# Exploring an antibody interface with a phosphotransferase EIIB domain

The target is a phosphotransferase system EIIB component type 2/3 domain-containing protein from Eubacteriales: MLKIIVVCGMGLGSSHYISMNVIDILKSHEIHANVENCDLLSAFSKEGHIFIGADYFMEQLEDQPFKVCLDDLFDKEELEKKLLEAVDSFYESN

The starting binder is an antibody Fv: VH: QVQLQQSGAEVKKPGESLKISCKGSGYTFTDFFIGWVRQMPGKGLEWMGIIDPEYGSTRYSPSFQGQVTISADKSISTAYMQWSSLKASDTAMYYCARNPFEVYSSRRYSVELVMDIWGQGTMVTVSS VL: DIQMTQSPSTLSASVGDRVTITCRASQSIKNYLAWYQQKPGKAPKLLIYQASNLQSGVPSRFSGSESGTEFTLTISSLQPDDFATYYCQQNRLIPFTFGQGTKLEIK

Modelled complex:
Amino acid sequence: MLKIIVVCGMGLGSSHYISMNVIDILKSHEIHANVENCDLLSAFSKEGHIFIGADYFMEQLEDQPFKVCLDDLFDKEELEKKLLEAVDSFYESN
Amino acid sequence: QVQLQQSGAEVKKPGESLKISCKGSGYTFTDFFIGWVRQMPGKGLEWMGIIDPEYGSTRYSPSFQGQVTISADKSISTAYMQWSSLKASDTAMYYCARNPFEVYSSRRYSVELVMDIWGQGTMVTVSS
Amino acid sequence: DIQMTQSPSTLSASVGDRVTITCRASQSIKNYLAWYQQKPGKAPKLLIYQASNLQSGVPSRFSGSESGTEFTLTISSLQPDDFATYYCQQNRLIPFTFGQGTKLEIK
């Protein structure tokens, strides 16, 4: 099963917002996945297929091949486009 | 106003354990990471590691991985560094510092983990 | 890991001089570079973040600039209070490595 990790800052409200948008996008595109939040420092050891978060956070995760690097965490159109590209890229490689 | 108060100087023997503290005040402790820096006598600054005190998660410099333990107790706004068995080479000044994490309003999320406020340092001396 | 090479190791200058300290990264760090000042027996103090932004309360004679992977700290007119050791630090990628330091001495 596809496992998506939303890497969030210390502001818990922002992390919930991003995760809900991810879930909504996946549902609207009939993509089955498990969506989980974690903080930046935990993300270094987290197992997952696709990681999503602010560009600065995603740059820290050099070993992760499938990342959604967001410029504006509140831009749902950016998120949708990049998330779907990452999902397609993941399934093409696996 | 914003302060990091570190525990006092320590004089120890090799093989002894030690836990030093870094207490934050004047701000919401769990809104910032805490970084740790070693400075050996007459030497430069060495980044040791960082903790997210909200979750207790840590990352270490490879040079310090397995050598020390960084932890926090958010209920008392305090971070810790701990050695299980001190060596003479652990003789140094140890600083904690706050790493700000900024969020723009609803439109942009910006992050930078600089060390903006530093504790006064804890001198640790390990000698026979 | 990103290595930070700082030069010179020691700099002697007179009050009123313009001084420049250089730091070079082993790979791109964008603008994620900070400068710190440390006086003897004291904790470091943040001077500049994001390569060129002055921290609050830092005198305007301090400035920072970048060109590629090379970063400079400039003191436009050296004051007696500026005797210290200066460190750069990259904060793009963990571990957030420091340069070796530059000791600024009055002459």

The site includes a loop from Gly9 to Leu12, acidic Asp39 beside a hydrophobic patch of Leu40, Leu41 and Phe44, and a helix carrying Tyr56, Glu59 and Gln60. Binder residues are marked HC (heavy chain) or LC (light chain) and numbered sequentially along each chain; unmarked residues are the target's.

All structures and binding effects here are computed estimates, awaiting experimental confirmation. Each trial is compared with the working design, the best so far.

## The Tyr56 helix and the Leu41 patch

In CDR-L3, LC Arg92 hydrogen-bonds to Gln60 through its backbone, and LC Leu93 rests against Glu62. How do LC R92E and L93Q affect the bound state? They are predicted to destabilise it greatly, leaving no reliable pose. Turning a positive charge negative near Glu59 and Glu62 may be responsible, though neither replacement is tested alone.

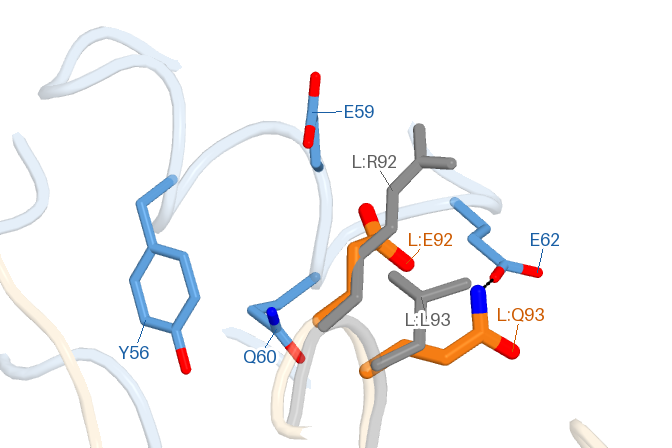
LC R92E and L93Q near Tyr56, Glu59, Gln60 and Glu62, with old side chains gray, new ones orange and target residues blue. These views use one predicted model apiece and draw its polar contacts as dashes; the description keeps to bonds found in a majority of the models.

HC Phe33 covers Met10, Leu40 and Leu41, while HC Ser57 hydrogen-bonds to Asp39 and touches Leu41 and Ser42. Do HC F33Y and S57L enhance affinity? No, predicted affinity is diminished. The tyrosine bonds to Asp39 but leaves Leu40, and the leucine cannot supply serine's hydrogen bond. The salt bridge from HC Arg107 to Asp72 also disappears.

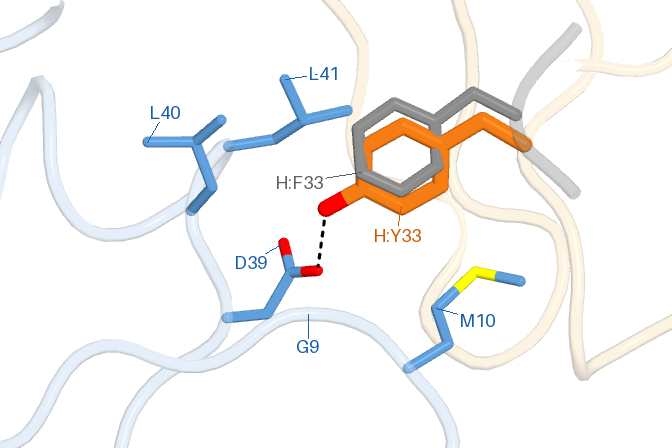
HC F33Y beside Met10, Asp39, Leu40 and Leu41.

HC Tyr55 lies against Asp39; HC Phe32 and HC Val111 only graze Met10 and Tyr56, respectively. Do HC F32Y, Y55D and V111I cost us anything? Yes, some predicted binding is lost. The aspartate bonds to Ser42 but sits close to Asp39, making repulsion the likeliest cause. The other two contacts stay marginal.

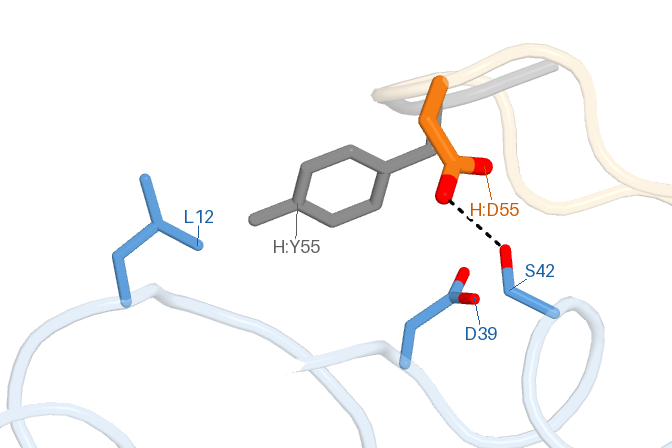
HC Y55D near Leu12, Asp39 and Ser42.

HC Glu102 has no lasting target contact, and LC Phe96 brushes Tyr56 and Gln60. How should we rate HC E102H with LC F96W? Beneficial, by prediction, and both enter the working design. The histidine finds no steady partner, while tryptophan, whose ring carries an NH donor, hydrogen-bonds to Tyr56. That bond plausibly explains the pair's gain.

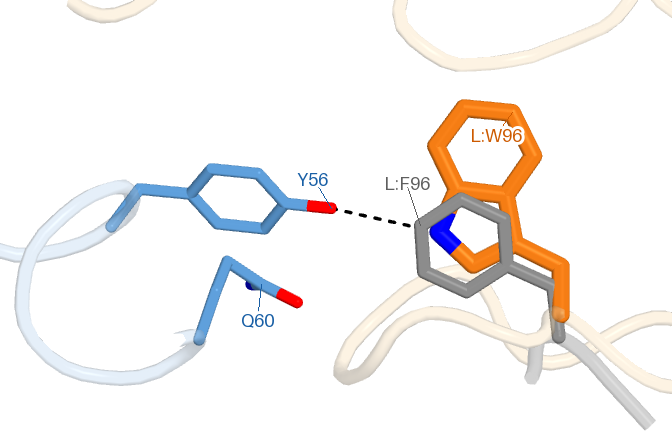
LC F96W beside Tyr56 and Gln60.

HC Ile50 sits on Leu41, LC Tyr32 lies against Tyr56, and HC Phe32 skims Met10. Do HC F32L, HC I50Y and LC Y32D damage the interface? Yes, modelled binding suffers badly, with no dependable pose. Crowding Leu41 or trading aromatic packing for a charge could each be to blame.

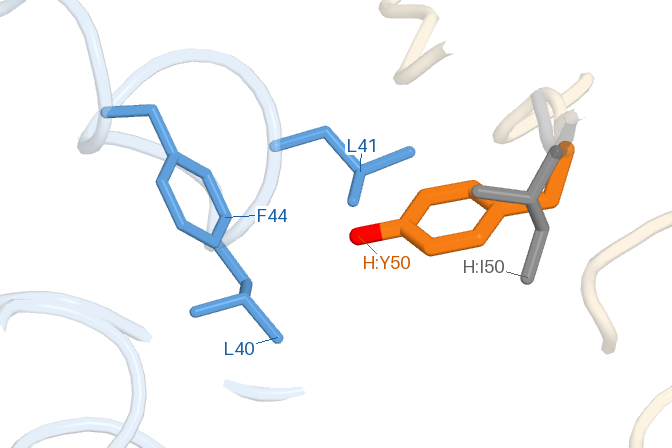
HC I50Y, laid onto the earlier design's pose, near Leu40, Leu41 and Phe44.

## The rim and the CDR-H2 face

In CDR-H3, HC Ser106 lightly touches Asp71, Asp72 and Leu73. What does HC S106G do to the bound state? It is predicted to destabilise it sharply. Glycine makes no steady contact, but losing such faint contacts hardly explains the drop. Added loop flexibility might matter in this setting.

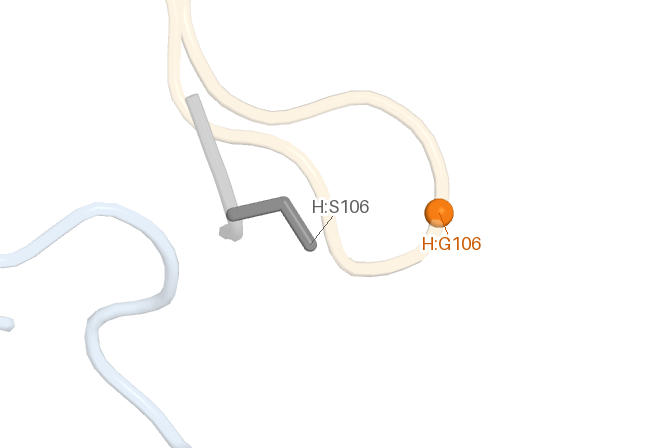
HC S106G, with the old binder laid onto the new pose and no target residue close enough to draw.

LC Ile94 packs against Phe44 and makes a backbone hydrogen bond to Gln60, LC Tyr32 meets Tyr56, and HC Thr58 grazes Leu41. Do HC T58S, LC Y32I and LC I94Q improve affinity? No, computed affinity is greatly diminished, and no trustworthy pose emerges. The LC replacements remove an aromatic ring and make a hydrophobic contact polar, so either may contribute.

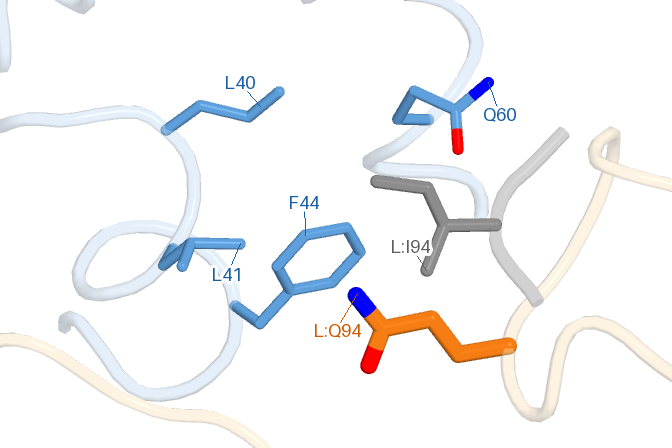
LC I94Q near Leu40, Leu41, Phe44 and Gln60.

HC Ser57 still bonds to Asp39 and touches Leu41. Is there a price for HC S57W? Yes, a large predicted loss, with no convincing pose. Tryptophan is probably too bulky for a spot where a small hydroxyl reaches the carboxylate.

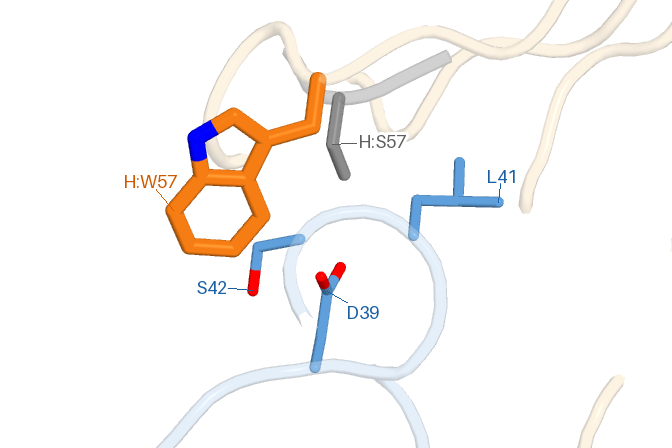
HC S57W beside Asp39, Leu41 and Ser42.

Near that serine, HC Arg59 lies across Leu41 and Phe44. How do HC S57R and R59S rate? Very harmful, the prediction suggests, and the pose is uncertain. Arginine might seem a natural partner for Asp39, but this swap adds bulk at HC 57 and removes the long side chain covering the patch.

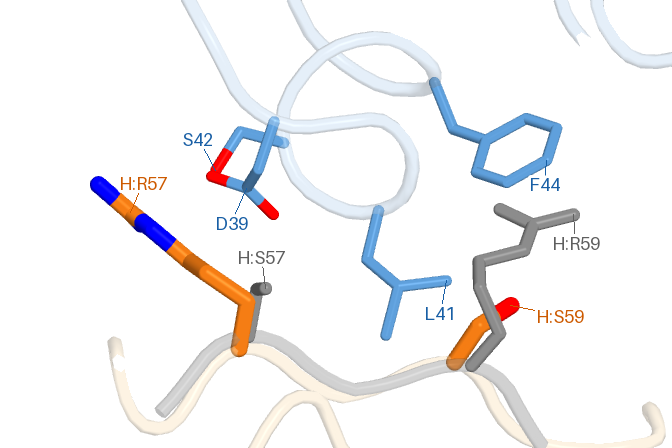
HC S57R and R59S near Asp39, Leu41, Ser42 and Phe44.

## Around Asp39 and Met10

HC Asp52 touches Leu41 and sits close to the similarly charged Asp39. Does HC D52N hurt the interface? No, it is expected to benefit binding, and it joins the working design. Asparagine hydrogen-bonds to Asp39 and packs against Met10. With almost no change in size, a likely repulsion becomes an attraction.

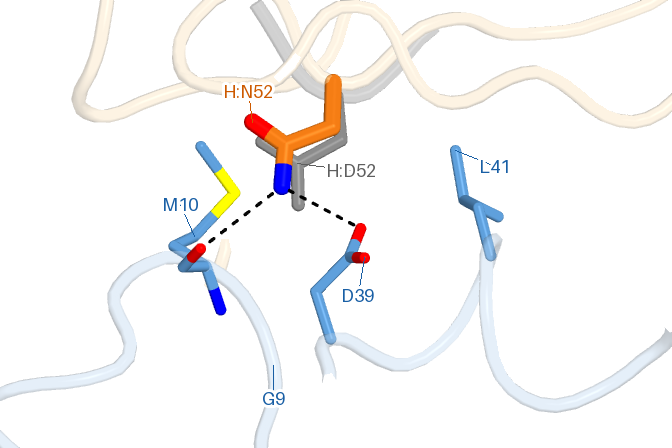
HC D52N beside Gly9, Met10, Asp39 and Leu41.

HC Phe101 contacts Gly9, Met10 and Phe57, while LC Arg92 now forms a salt bridge with Glu59. How does the complex respond to HC F101L and LC R92A? It is destabilised in the model. Leucine no longer reaches Gly9, and alanine keeps the backbone bond to Gln60 but loses the salt bridge. Either loss could matter.

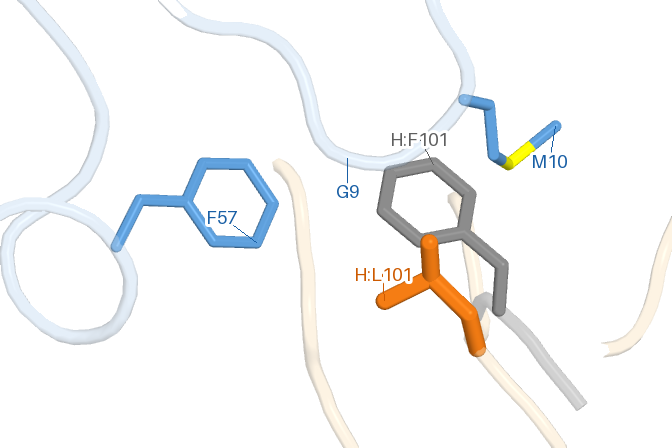
HC F101L near Gly9, Met10 and Phe57.

HC Asn52 bonds to Asp39 and touches Met10. Does HC N52Y raise affinity? No, predicted affinity falls steeply. Tyrosine packs against both residues but makes no hydrogen bond to Asp39, suggesting that the position needs a short donor.

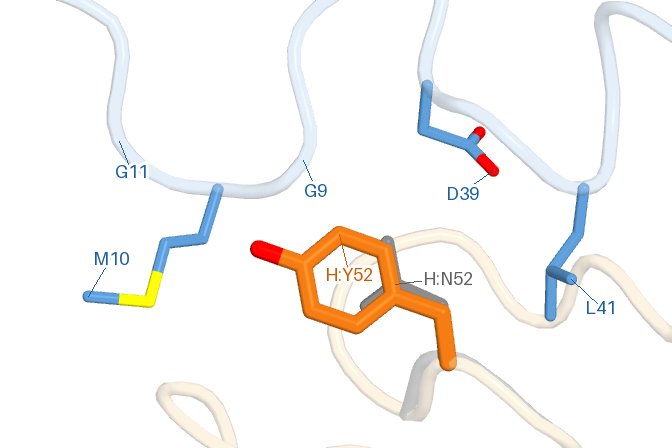
HC N52Y beside Met10, Gly11, Asp39 and Leu41.

HC Phe32 makes only glancing contact with Met10. Does HC F32Y alone cost any binding? No, computed binding holds about level, and the working design stays as it is. Tyrosine's contact is equally faint, which hints that the earlier loss with F32Y came from its companion replacements.

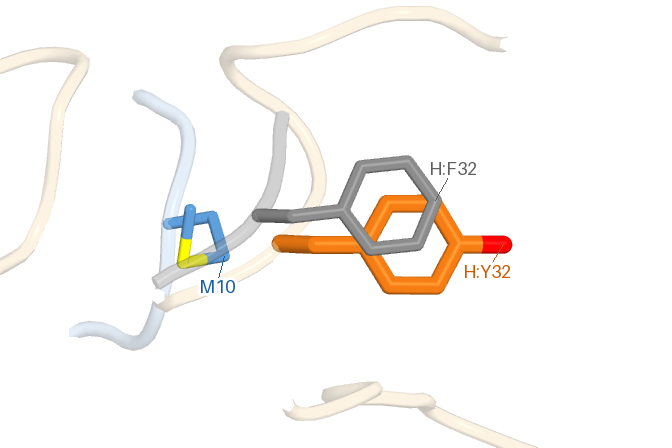
HC F32Y near Met10.

HC Asn52 pairs with Asp39, and HC Leu113 rests on Tyr56. What is the verdict on HC N52E with L113H? Strongly harmful, by prediction. Glutamate gains a bond to the Leu41 backbone but brings negative charge back beside Asp39, while histidine largely loses Tyr56. Both changes plausibly hurt.

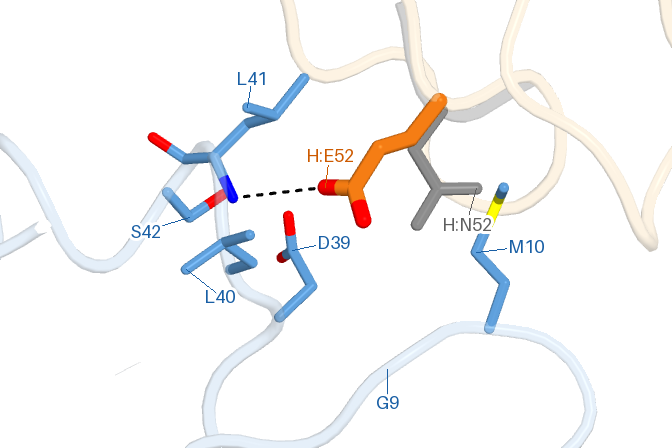
HC N52E near Met10, Asp39, Leu41 and Ser42.

## CDR-H3 and the Gly9 loop

HC Phe33 covers Gly9, Met10 and Leu41; HC His102 and LC Asn53 have no steady target contacts. Do HC F33A, HC H102E and LC N53T damage the interface? No, modelled binding benefits, and all three are carried forward. The alanine just brushes Met10, the threonine stays uninvolved, and HC Arg107 loses Asp72.

The restored HC Glu102, however, now hydrogen-bonds to Ser14 and the backbone of Gly9 and Met10, while HC Phe101 reaches Leu40 and Leu41. Backbone NH groups suit a carboxylate. Since this glutamate was idle earlier, removing the HC 33 ring may let CDR-H3 settle differently, though no trial isolates that effect.

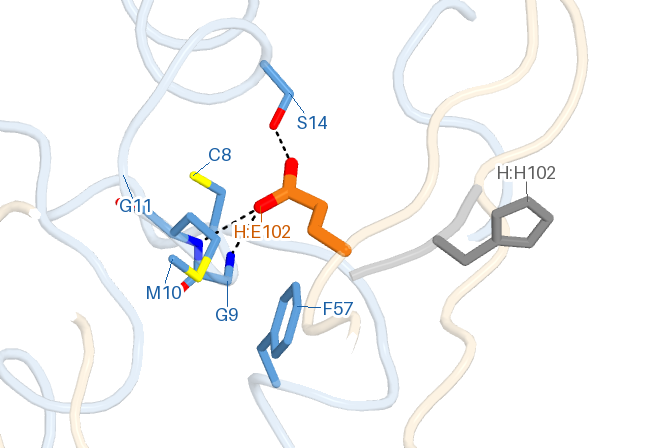
HC H102E near Cys8, Gly9, Met10 and Ser14, with the old binder laid onto the new pose.

LC Leu93 skims Glu59, Gln60 and Glu62, while HC Val103 and HC Glu112 make no lasting target contact. What do HC V103S, HC E112L and LC L93K do to the bound state? They are predicted to destabilise it. Lysine gains a salt bridge to Glu62, but HC Glu102 loses its packing against Cys8 and Gly9. The HC replacements touch nothing steadily, yet may disturb the shape of CDR-H3.

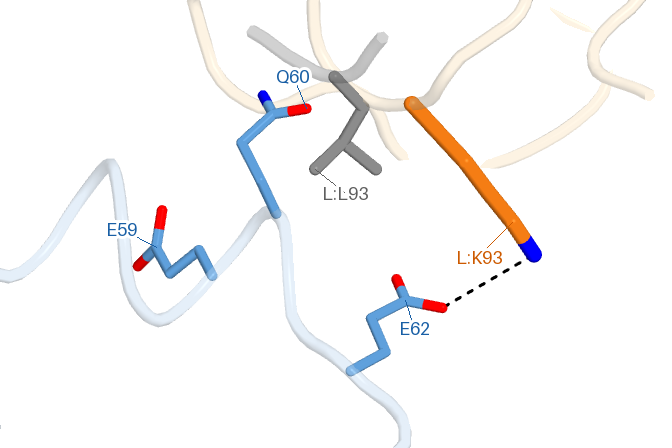
LC L93K beside Glu59, Gln60 and Glu62.

HC Phe101 now spans Gly9, Met10, Leu40 and Leu41. Does HC F101Y enhance affinity? No, expected affinity is diminished. Tyrosine loses both leucines, and HC Glu102 loses its bond to the Met10 backbone. A hydroxyl probably fits poorly against this nonpolar surface.

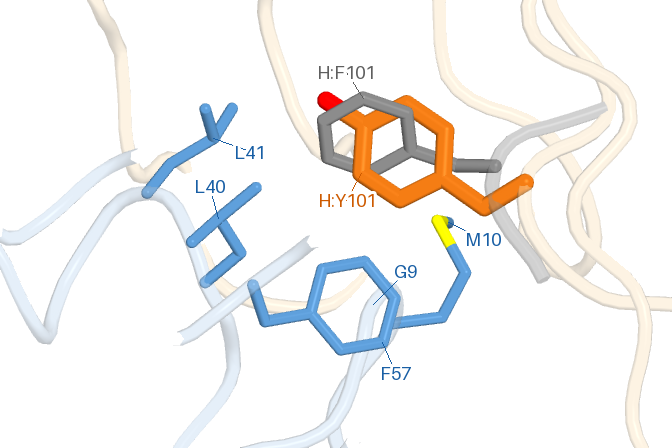
HC F101Y near Gly9, Met10, Leu40 and Leu41.

HC Ser106 now only grazes Phe74. Does HC S106G cost anything in this working design? No, predicted binding is about the same, and the serine stays. Glycine again has no steady contact. The contacts do not explain the contrast with the earlier trial, but the loop's new arrangement may depend less on this serine.

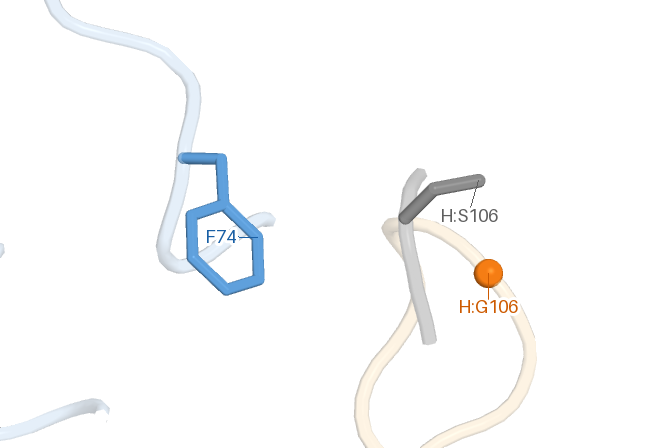
HC S106G near Phe74.

## The whole interface

The best design overall differs from the start by HC F33A, HC D52N, LC N53T and LC F96W. Its predicted binding is far better, and its interface is modelled with confidence.

Its sequence is: VH: QVQLQQSGAEVKKPGESLKISCKGSGYTFTDFAIGWVRQMPGKGLEWMGIINPEYGSTRYSPSFQGQVTISADKSISTAYMQWSSLKASDTAMYYCARNPFEVYSSRRYSVELVMDIWGQGTMVTVSS VL: DIQMTQSPSTLSASVGDRVTITCRASQSIKNYLAWYQQKPGKAPKLLIYQASTLQSGVPSRFSGSESGTEFTLTISSLQPDDFATYYCQQNRLIPWTFGQGTKLEIK

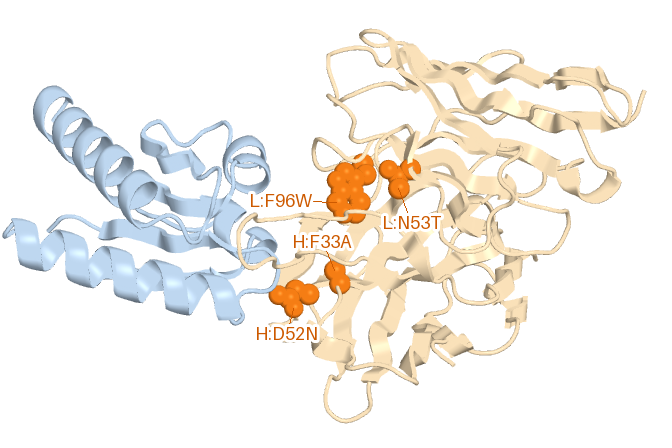
The final complex, with the target pale blue, the binder pale orange and side chains that differ from the start as orange spheres.

At Asp39, the predictions favor small, neutral hydrogen-bond donors: HC Asn52 and HC Ser57. For the Gly9 loop and Ser14, they favor the carboxylate of HC Glu102, seen engaged once HC 33 is alanine. The hydrophobic patch takes the nonpolar ring of HC Phe101, with HC Ile50 on Leu41 and HC Arg59 and LC Ile94 on Phe44.

Tyr56 is served by packing from LC Tyr32 and HC Leu113 and a hydrogen bond from LC Trp96. Nearby, LC Lys30 and LC Arg92 offer positive charge to Glu59, while the CDR-L3 backbone holds Gln60. Many of these residues are changed only in groups, or never, so their individual worth is less certain.

The predictions argue against negative charge beside Asp39 or Glu59, bulk at HC 52 or HC 57, and a hydroxyl on the HC 101 ring. They also counsel care with CDR-H3 residues that hardly touch the target, whose effects can change with the rest of the design.